The target is a YpuH-like transcriptional regulator from Eubacteriales, or possibly a single domain of one. The site considered here spans a set of strands and the loops and helices beside them, and it mixes nonpolar side chains with polar and charged groups. All structures and binding outcomes described here come from computation, and none has been measured.

Target sequence: MRREDIKNIIEAIMFAYSEPISIGELNSIINEELSSKEIELMLNSLIEEYKENNRGIQIIKLENKYQMTTNKEYAGFIKKLLEPKKRKH

The starting binder is a 90-residue minibinder: SVSRAEITLFYDLVLEALSLFREIGDERAADRASAEFQAKFAERRERKAEAEEEGGEDYSERLARIDREFARRMEEFLSELLEEARRLAQ

Structure prediction before any mutation:
Amino acid sequence: MRREDIKNIIEAIMFAYSEPISIGELNSIINEELSSKEIELMLNSLIEEYKENNRGIQIIKLENKYQMTTNKEYAGFIKKLLEPKKRKH
Amino acid sequence: SVSRAEITLFYDLVLEALSLFREIGDERAADRASAEFQAKFAERRERKAEAEEEGGEDYSERLARIDREFARRMEEFLSELLEEARRLAQ
Repeated sequence: MRREDIKNIIEAIMFAYSEPISIGELNSIINEELSSKEIELMLNSLIEEYKENNRGIQIIKLENKYQMTTNKEYAGFIKKLLEPKKRKH
Repeated sequence: SVSRAEITLFYDLVLEALSLFREIGDERAADRASAEFQAKFAERRERKAEAEEEGGEDYSERLARIDREFARRMEEFLSELLEEARRLAQ
């Protein structure tokens, strides 16, 4: 499996998974006998790519967990989705 | 359920608090806050896994309750955290 394929798979997993995810969890799901170092390098590449292009989504690392989030520059627009117009929780 | 919009705003709030704690040099407060933030996600995941294994007729209601508790406790934690961080940084 090519590096670009694995990066796309990581991106898809993180989009579908609504919780912070570790390198170990990603490795377990991908199951391609990759080292933790290899997955970390691909994650860092993705993070940098999102930052350099100022994309609307970003990947945040916190406490060795990774989460796909929206770019905080656009937080005002996200808050509008949650404004009370008879929305239920 | 907890929407992706809610989750991303939780991250925005915790990152603001961490930035403030680090600005005043309180790395211990920043470390505690980040650890507690991630622990809440871990607790939610563990409770959902337990509910899924247990199953039963009230399975869907138990999952909904887990999500409501998670959102409530996260909002309370972040509100108190930001109040403290902003007070110390002024």

Two binder helices face the site. On helix 1, Thr8 hydrogen bonds to target Thr70, Leu9 lies against the target's last helix, and Tyr11 rests on the strands. Helix 2 runs past target Leu62, Glu63 and Pro20 and brings two arginines up to target Glu19 and Glu25. Each design below is made from, and compared with, the best so far, called the template.

The S3T variant is predicted to bring neither gain nor loss. Binder Ser3 sits in the loop before helix 1 and only grazes target Leu82. Threonine does the same, so its extra methyl group appears to find little to bind. The starting binder remains the template.

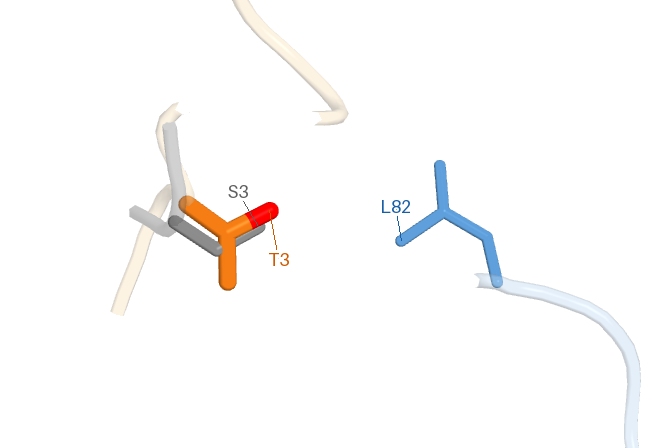
S3T beside target Leu82, with the old side chain in gray, the new one in orange and target residues in blue. Throughout, dashed lines are the polar contacts of just the one model drawn; the text follows the consensus of the predictions, so the two can differ.

After Q38E/F41Y, the predicted affinity for the target is much lower. In the template, Gln38 of helix 2 lies against target Pro20, Glu63 and Lys65 and hydrogen bonds to the backbone of Leu62, while binder Phe41 also covers the proline. The mutant cannot be placed reliably on the target, so its contacts are unknown. Glutamate lacks the donor group of glutamine and would put a negative charge near target Glu63, and tyrosine adds a hydroxyl to a nonpolar contact. Either could be responsible, and both are discarded.

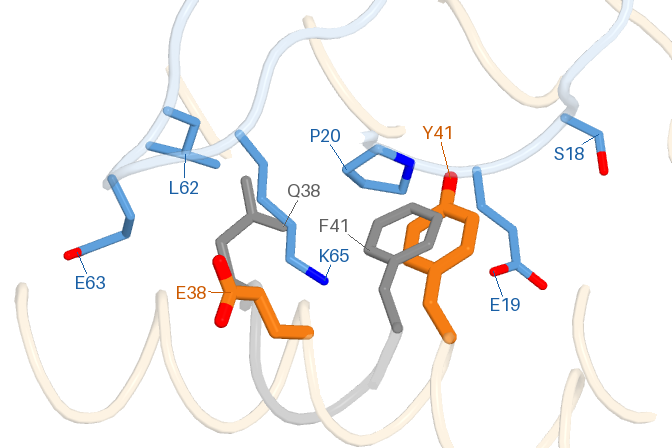
Q38E/F41Y with target Pro20, Leu62, Glu63 and Lys65.

Swapping in S3W is expected to leave a weaker binder. The light touch of Ser3 on target Leu82 gives way to a complex with no dependable geometry. Since threonine is tolerated here, the bulk of the indole ring is a plausible cause. Serine stays.

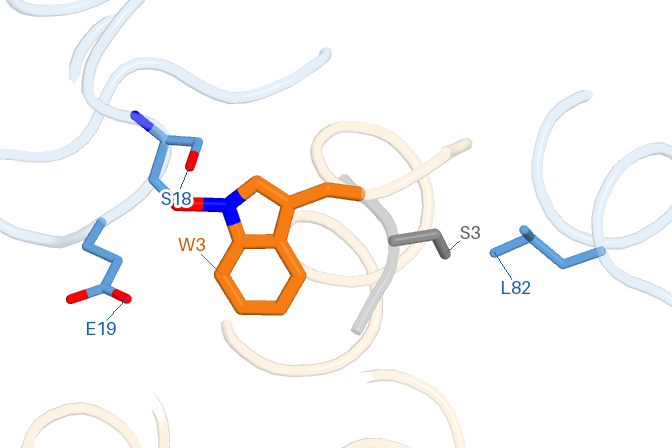
S3W with target Ser18, Glu19 and Leu82.

Modelled binding after L9T/D12E is worse than that of the template. On helix 1, Leu9 meets target Ile78, Lys79 and Leu82, and Asp12 lies against target Lys72. Threonine offers less nonpolar surface and favors helices less than leucine, while glutamate moves the charge farther out. With no trustworthy model of this complex, the loss cannot be traced to either mutation, and neither is kept.

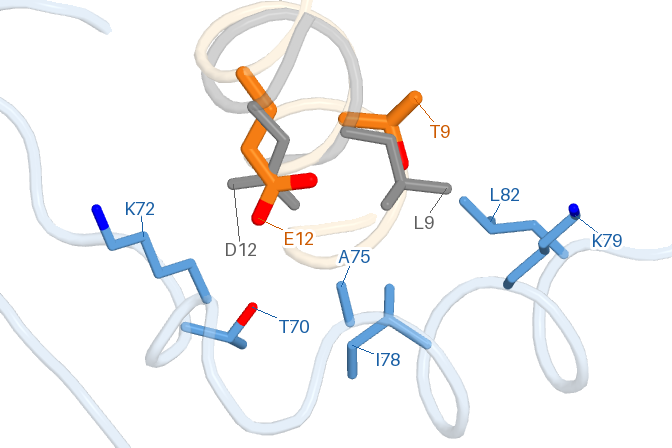
L9T/D12E with target Lys72, Ile78, Lys79 and Leu82.

The T8Q/S34R variant is dropped, as it is predicted to bind far worse. Binder Thr8 fits against target Thr69 and Thr70, hydrogen bonding to both the backbone and the side chain of the latter. Binder Ser34, on helix 2, touches target Leu62 and hydrogen bonds to Glu63. The mutant's placement is uncertain, but both mutations put long side chains where short ones sit close to the target, which suggests crowding.

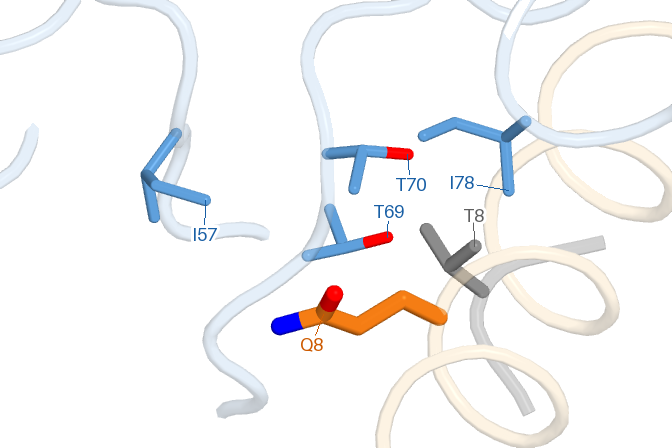
The T8Q mutation with target Thr69, Thr70 and Ile78.

After S34A, the computed affinity is higher. Alanine gives up the hydrogen bond to target Glu63 but still lies against that residue and Leu62, and binder Tyr11 now reaches target Pro20. A hydrogen bond to an exposed carboxylate competes with water and may be worth little, whereas alanine stabilizes a helix and suits a leucine neighbor. This design becomes the template.

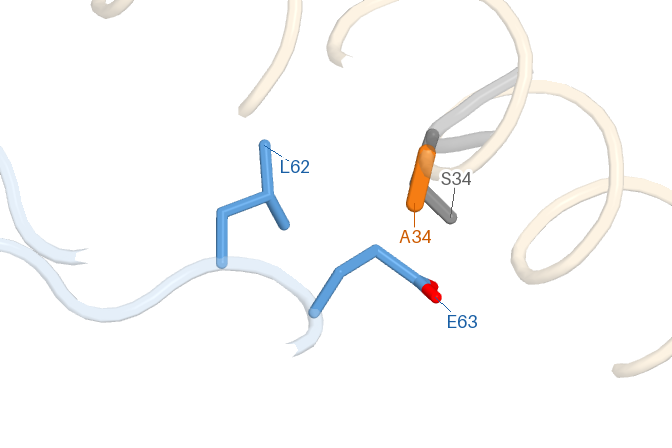
S34A with target Leu62 and Glu63.

Swapping in Q38L/R45K is predicted to make the binder stronger. Binder Leu38 cannot form the glutamine's hydrogen bond to the backbone of target Leu62, but it packs against that residue as well as Pro20, Glu63 and Lys65. A hydrocarbon side chain is a reasonable match for the proline ring and the leucine.

Farther along helix 2, Lys45 keeps the arginine's hydrogen bond to target Tyr17 and salt bridge to Glu25. It gives up links to target Glu19 and the Pro20 backbone, but also avoids a close approach to the like charge of target Lys65. Elsewhere, the backbone of binder Ala35 gains a hydrogen bond to target Glu63, while helix 1 sheds some packing. Better nonpolar fit and less repulsion may both contribute, and the two mutations are carried forward together.

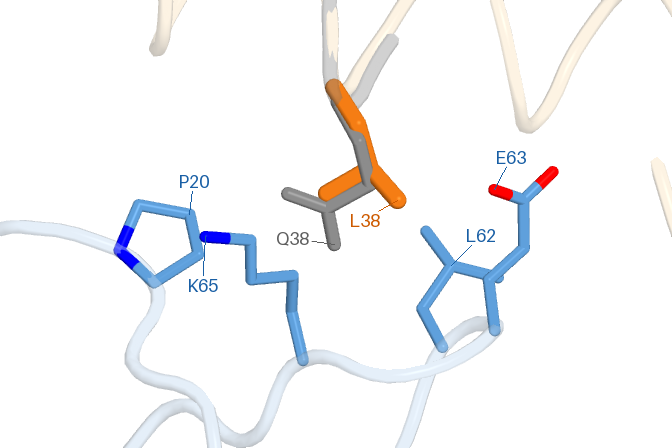
The Q38L mutation with target Pro20, Leu62, Glu63 and Lys65.

Predicted binding after T8S/A51V is better than that of the template. Binder Ser8 preserves the threonine's packing on target Thr69 and Thr70 and its hydrogen bonds to Thr70, so the methyl group seems dispensable. Position 51, on helix 2, has no lasting contact with the target as either alanine or valine. Binder Ile7 regains a contact with target Gln67, but so small a change does not clearly explain the gain. Both mutations enter the template.

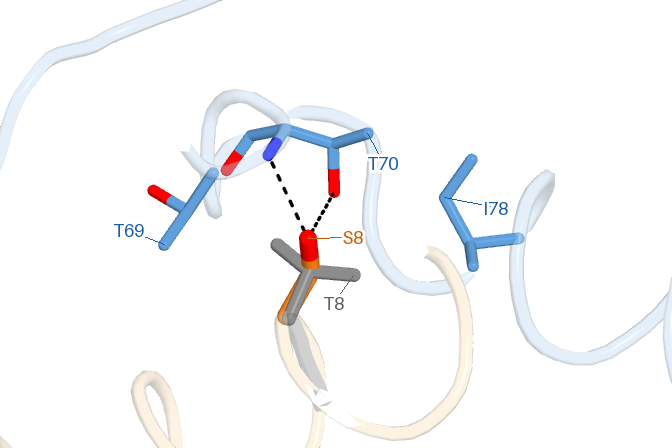
The T8S mutation with target Thr69, Thr70 and Ile78.

The Y11W/D12H/V14M/R73G variant is kept, with better binding predicted. Binder Tyr11 covers target Ile60, Gln67 and Thr69. The larger ring of Trp11 retains these, extends to Pro20 and Leu62, and hydrogen bonds to Gln67. Where binder Asp12 met only target Lys72, His12 also lies against Thr70 and Ala75 and hydrogen bonds to the Thr70 backbone. Both new rings combine a flat packing surface with a hydrogen-bonding nitrogen, which suits a partly polar site.

Binder Val14 only brushed target Leu62, and the methionine replacing it has no persistent target contact; nor does position 73, on helix 3, before or after. Binder Ile7 and Ala35 lose their recently gained contacts. Positions 11 and 12 are the likeliest source of the improvement, although the four mutations are not separated.

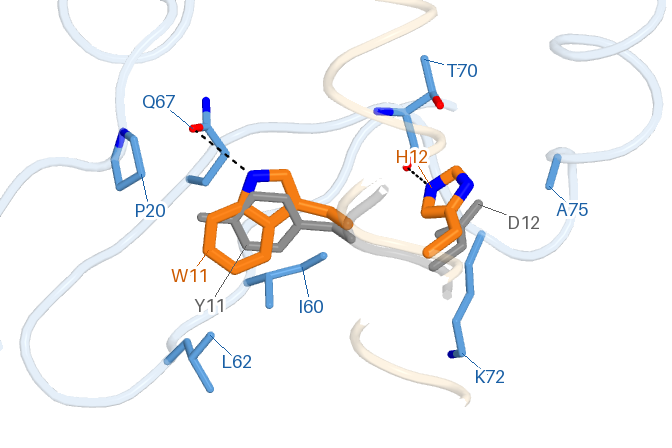
The Y11W/D12H mutations with target Pro20, Ile60, Leu62, Gln67, Thr70, Lys72 and Ala75.

After W11Y/H12V, the modelled affinity is far lower. Tyrosine at binder position 11 loses the reach to target Pro20 and Leu62 and the hydrogen bond to Gln67. Binder Val12 still touches target Lys72 and Ala75 but loses Thr70, and its side chain cannot hydrogen bond. The result supports the importance of the Trp11 and His12 pair without showing which matters more. The template is unchanged.

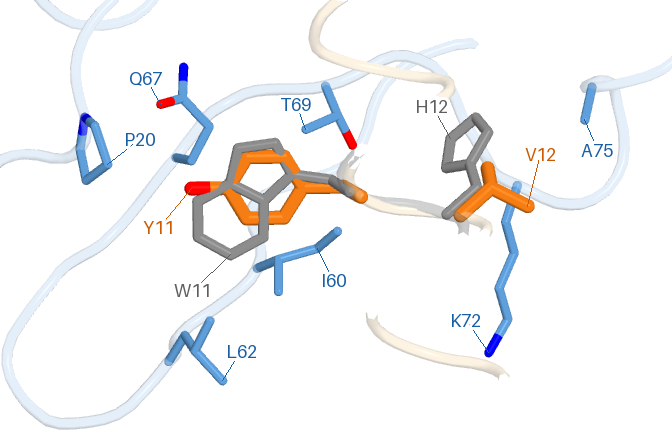
W11Y/H12V with target Pro20, Leu62, Gln67, Lys72 and Ala75.

Swapping in R44N is expected to leave an about equally good binder. Arg44 of helix 2 forms a salt bridge with target Glu19, which the shorter, neutral asparagine scarcely reaches. Binder Ile7 meanwhile picks up target Gln67 again. The salt bridge probably contributes little, as is common for charge pairs at the edge of an interface. The template keeps arginine.

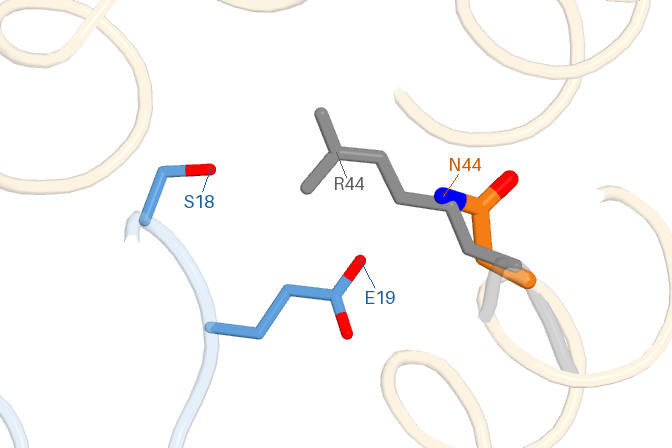
R44N with target Ser18 and Glu19.

Computed binding after H12E/L38Y is much worse than that of the template. Binder Glu12 loses the histidine's hold on target Thr70 and only skims Lys72 and Ala75, despite the lysine's opposite charge. Binder Tyr38 stays on target Pro20, Leu62 and Lys65 and hydrogen bonds to the Leu62 backbone, but leaves Glu63. Binder Ala34 and Phe37 both come off target Leu62, suggesting that the larger ring displaces helix 2. Small gains at binder Arg4 and Ile7 do not compensate, and neither mutation is retained.

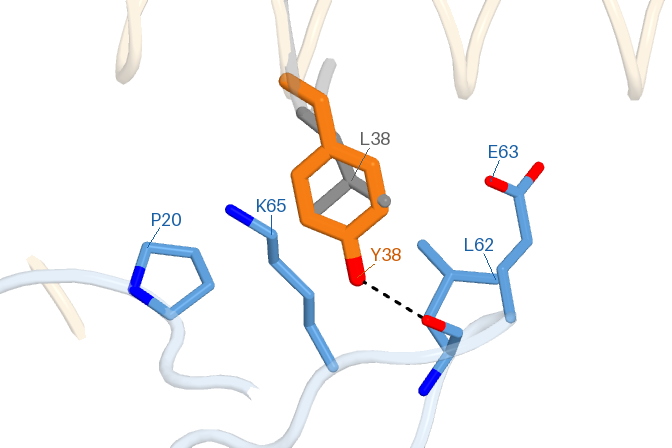
The L38Y mutation with target Pro20, Leu62, Glu63 and Lys65.

The I7R/S8K variant is rejected, being predicted to bind far worse. Binder Ile7 makes only glancing contact with target Ser18 and Gln67, and arginine adds a hydrogen bond to Ser18. Binder Lys8 stays against target Thr69 and bonds to the Met68 backbone, but abandons the serine's hydrogen bonds to Thr70. Binder Trp11 also loses its bond to target Gln67, and Arg4 its packing on target Phe15, although His12 and helix 2 gain contacts. As with glutamine, a long side chain at position 8 may not fit, but each comes with a second mutation that could share the blame.

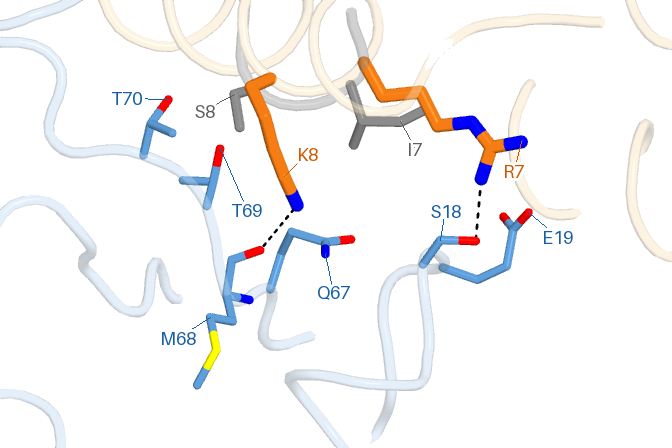
I7R/S8K with target Ser18, Gln67, Met68, Thr69 and Thr70.

After L9N, the predicted affinity is about the same. In the template, Leu9 lies against target Ala75, Ile78, Lys79 and Leu82, while asparagine keeps only Leu82. The contacts do not explain why so much packing can be lost at so little cost. The result does caution against attributing the L9T/D12E loss simply to the missing leucine. Leu9 remains in the template.

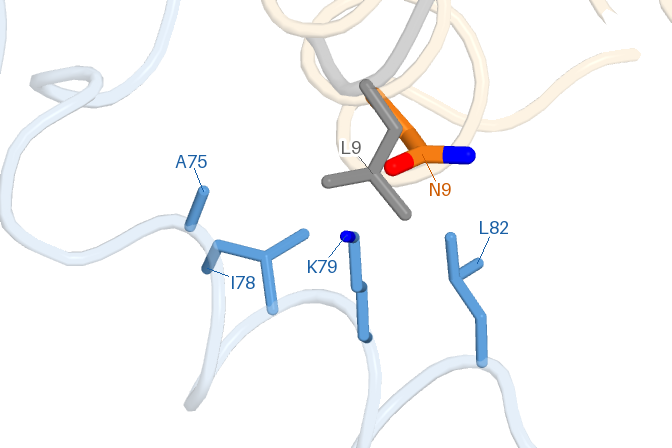
L9N with target Ala75, Ile78, Lys79 and Leu82.

Swapping in F37M is predicted to weaken the binder. Both side chains rest on target Leu62 from helix 2, and the visible changes are on helix 1. Binder Ser8 loses its packing on target Thr69 and its hydrogen bonds to Thr70, while His12 gains a bond to Thr70. The rigid phenyl ring may set the position of the two helices better than flexible methionine can. Phenylalanine is retained.

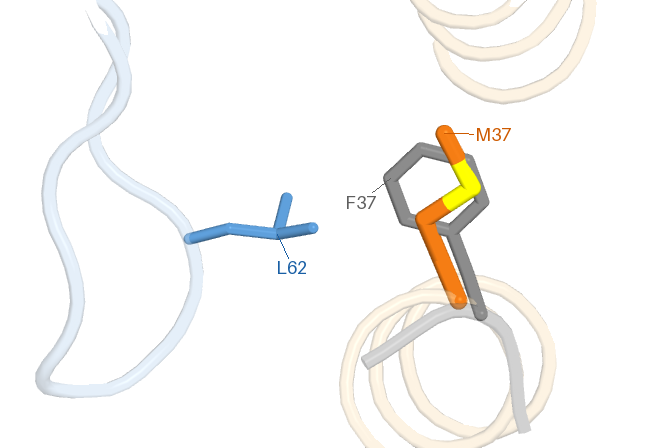
F37M with target Leu62.

Modelled binding after S8T/H12L is far worse than that of the template. Binder Thr8 touches target Thr70 but lacks the serine's hydrogen bonds and its contact with Thr69. Binder Leu12 packs against target Lys72, Ala75 and Ile78 but loses Thr70, and binder Leu9 comes away from Ala75 and Ile78. Threonine formed the hydrogen bonds in earlier templates, so the loss of histidine, or the combination, is the more likely cause. Neither mutation is adopted.

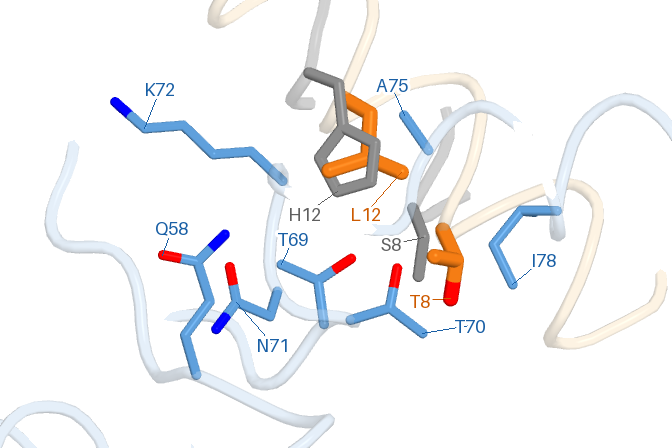
S8T/H12L with target Thr69, Thr70, Lys72, Ala75 and Ile78.

The best design overall is the template established by Y11W/D12H/V14M/R73G, which also carries T8S, S34A, Q38L, R45K and A51V. It is predicted to bind far better than the starting binder, and its interface is modelled with confidence.

Final sequence: SVSRAEISLFWHLMLEALSLFREIGDERAADRAAAEFLAKFAERKERKAEVEEEGGEDYSERLARIDREFARGMEEFLSELLEEARRLAQ

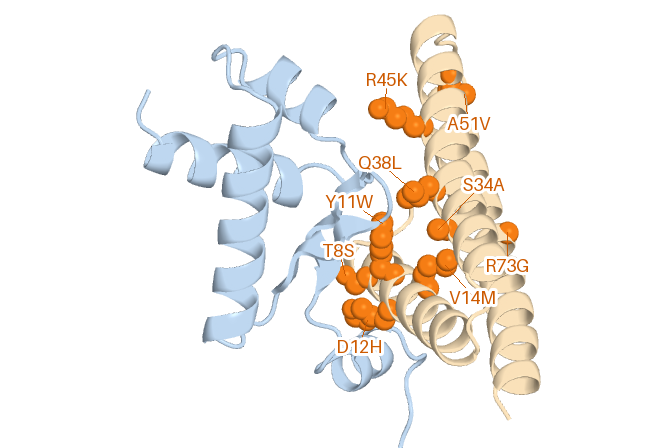
The final complex, with the target in pale blue, the binder in pale orange and side chains that differ from the start as orange spheres.

The predictions favor a binder whose first helix hydrogen bonds to target Thr70 from two positions: a small hydroxyl side chain at 8 and histidine at 12. Beside them, they favor tryptophan at 11, spanning target Pro20, Ile60, Leu62 and Thr69 and bonding to Gln67. On helix 2 they favor nonpolar side chains of the right size around target Leu62 and Pro20, with alanine at 34, phenylalanine at 37 and 41, and leucine at 38. Lysine at 45 pairs with target Glu25 while staying clear of Lys65. The full packing of binder Leu9 and the salt bridge of binder Arg44 appear to matter less.

The predictions argue against tryptophan at binder position 3 and methionine at 37. They also disfavor long side chains at 8 and 34, acidic or aliphatic replacements for His12, and glutamate or tyrosine at 38, although these appear only alongside other mutations and their individual costs remain inferences.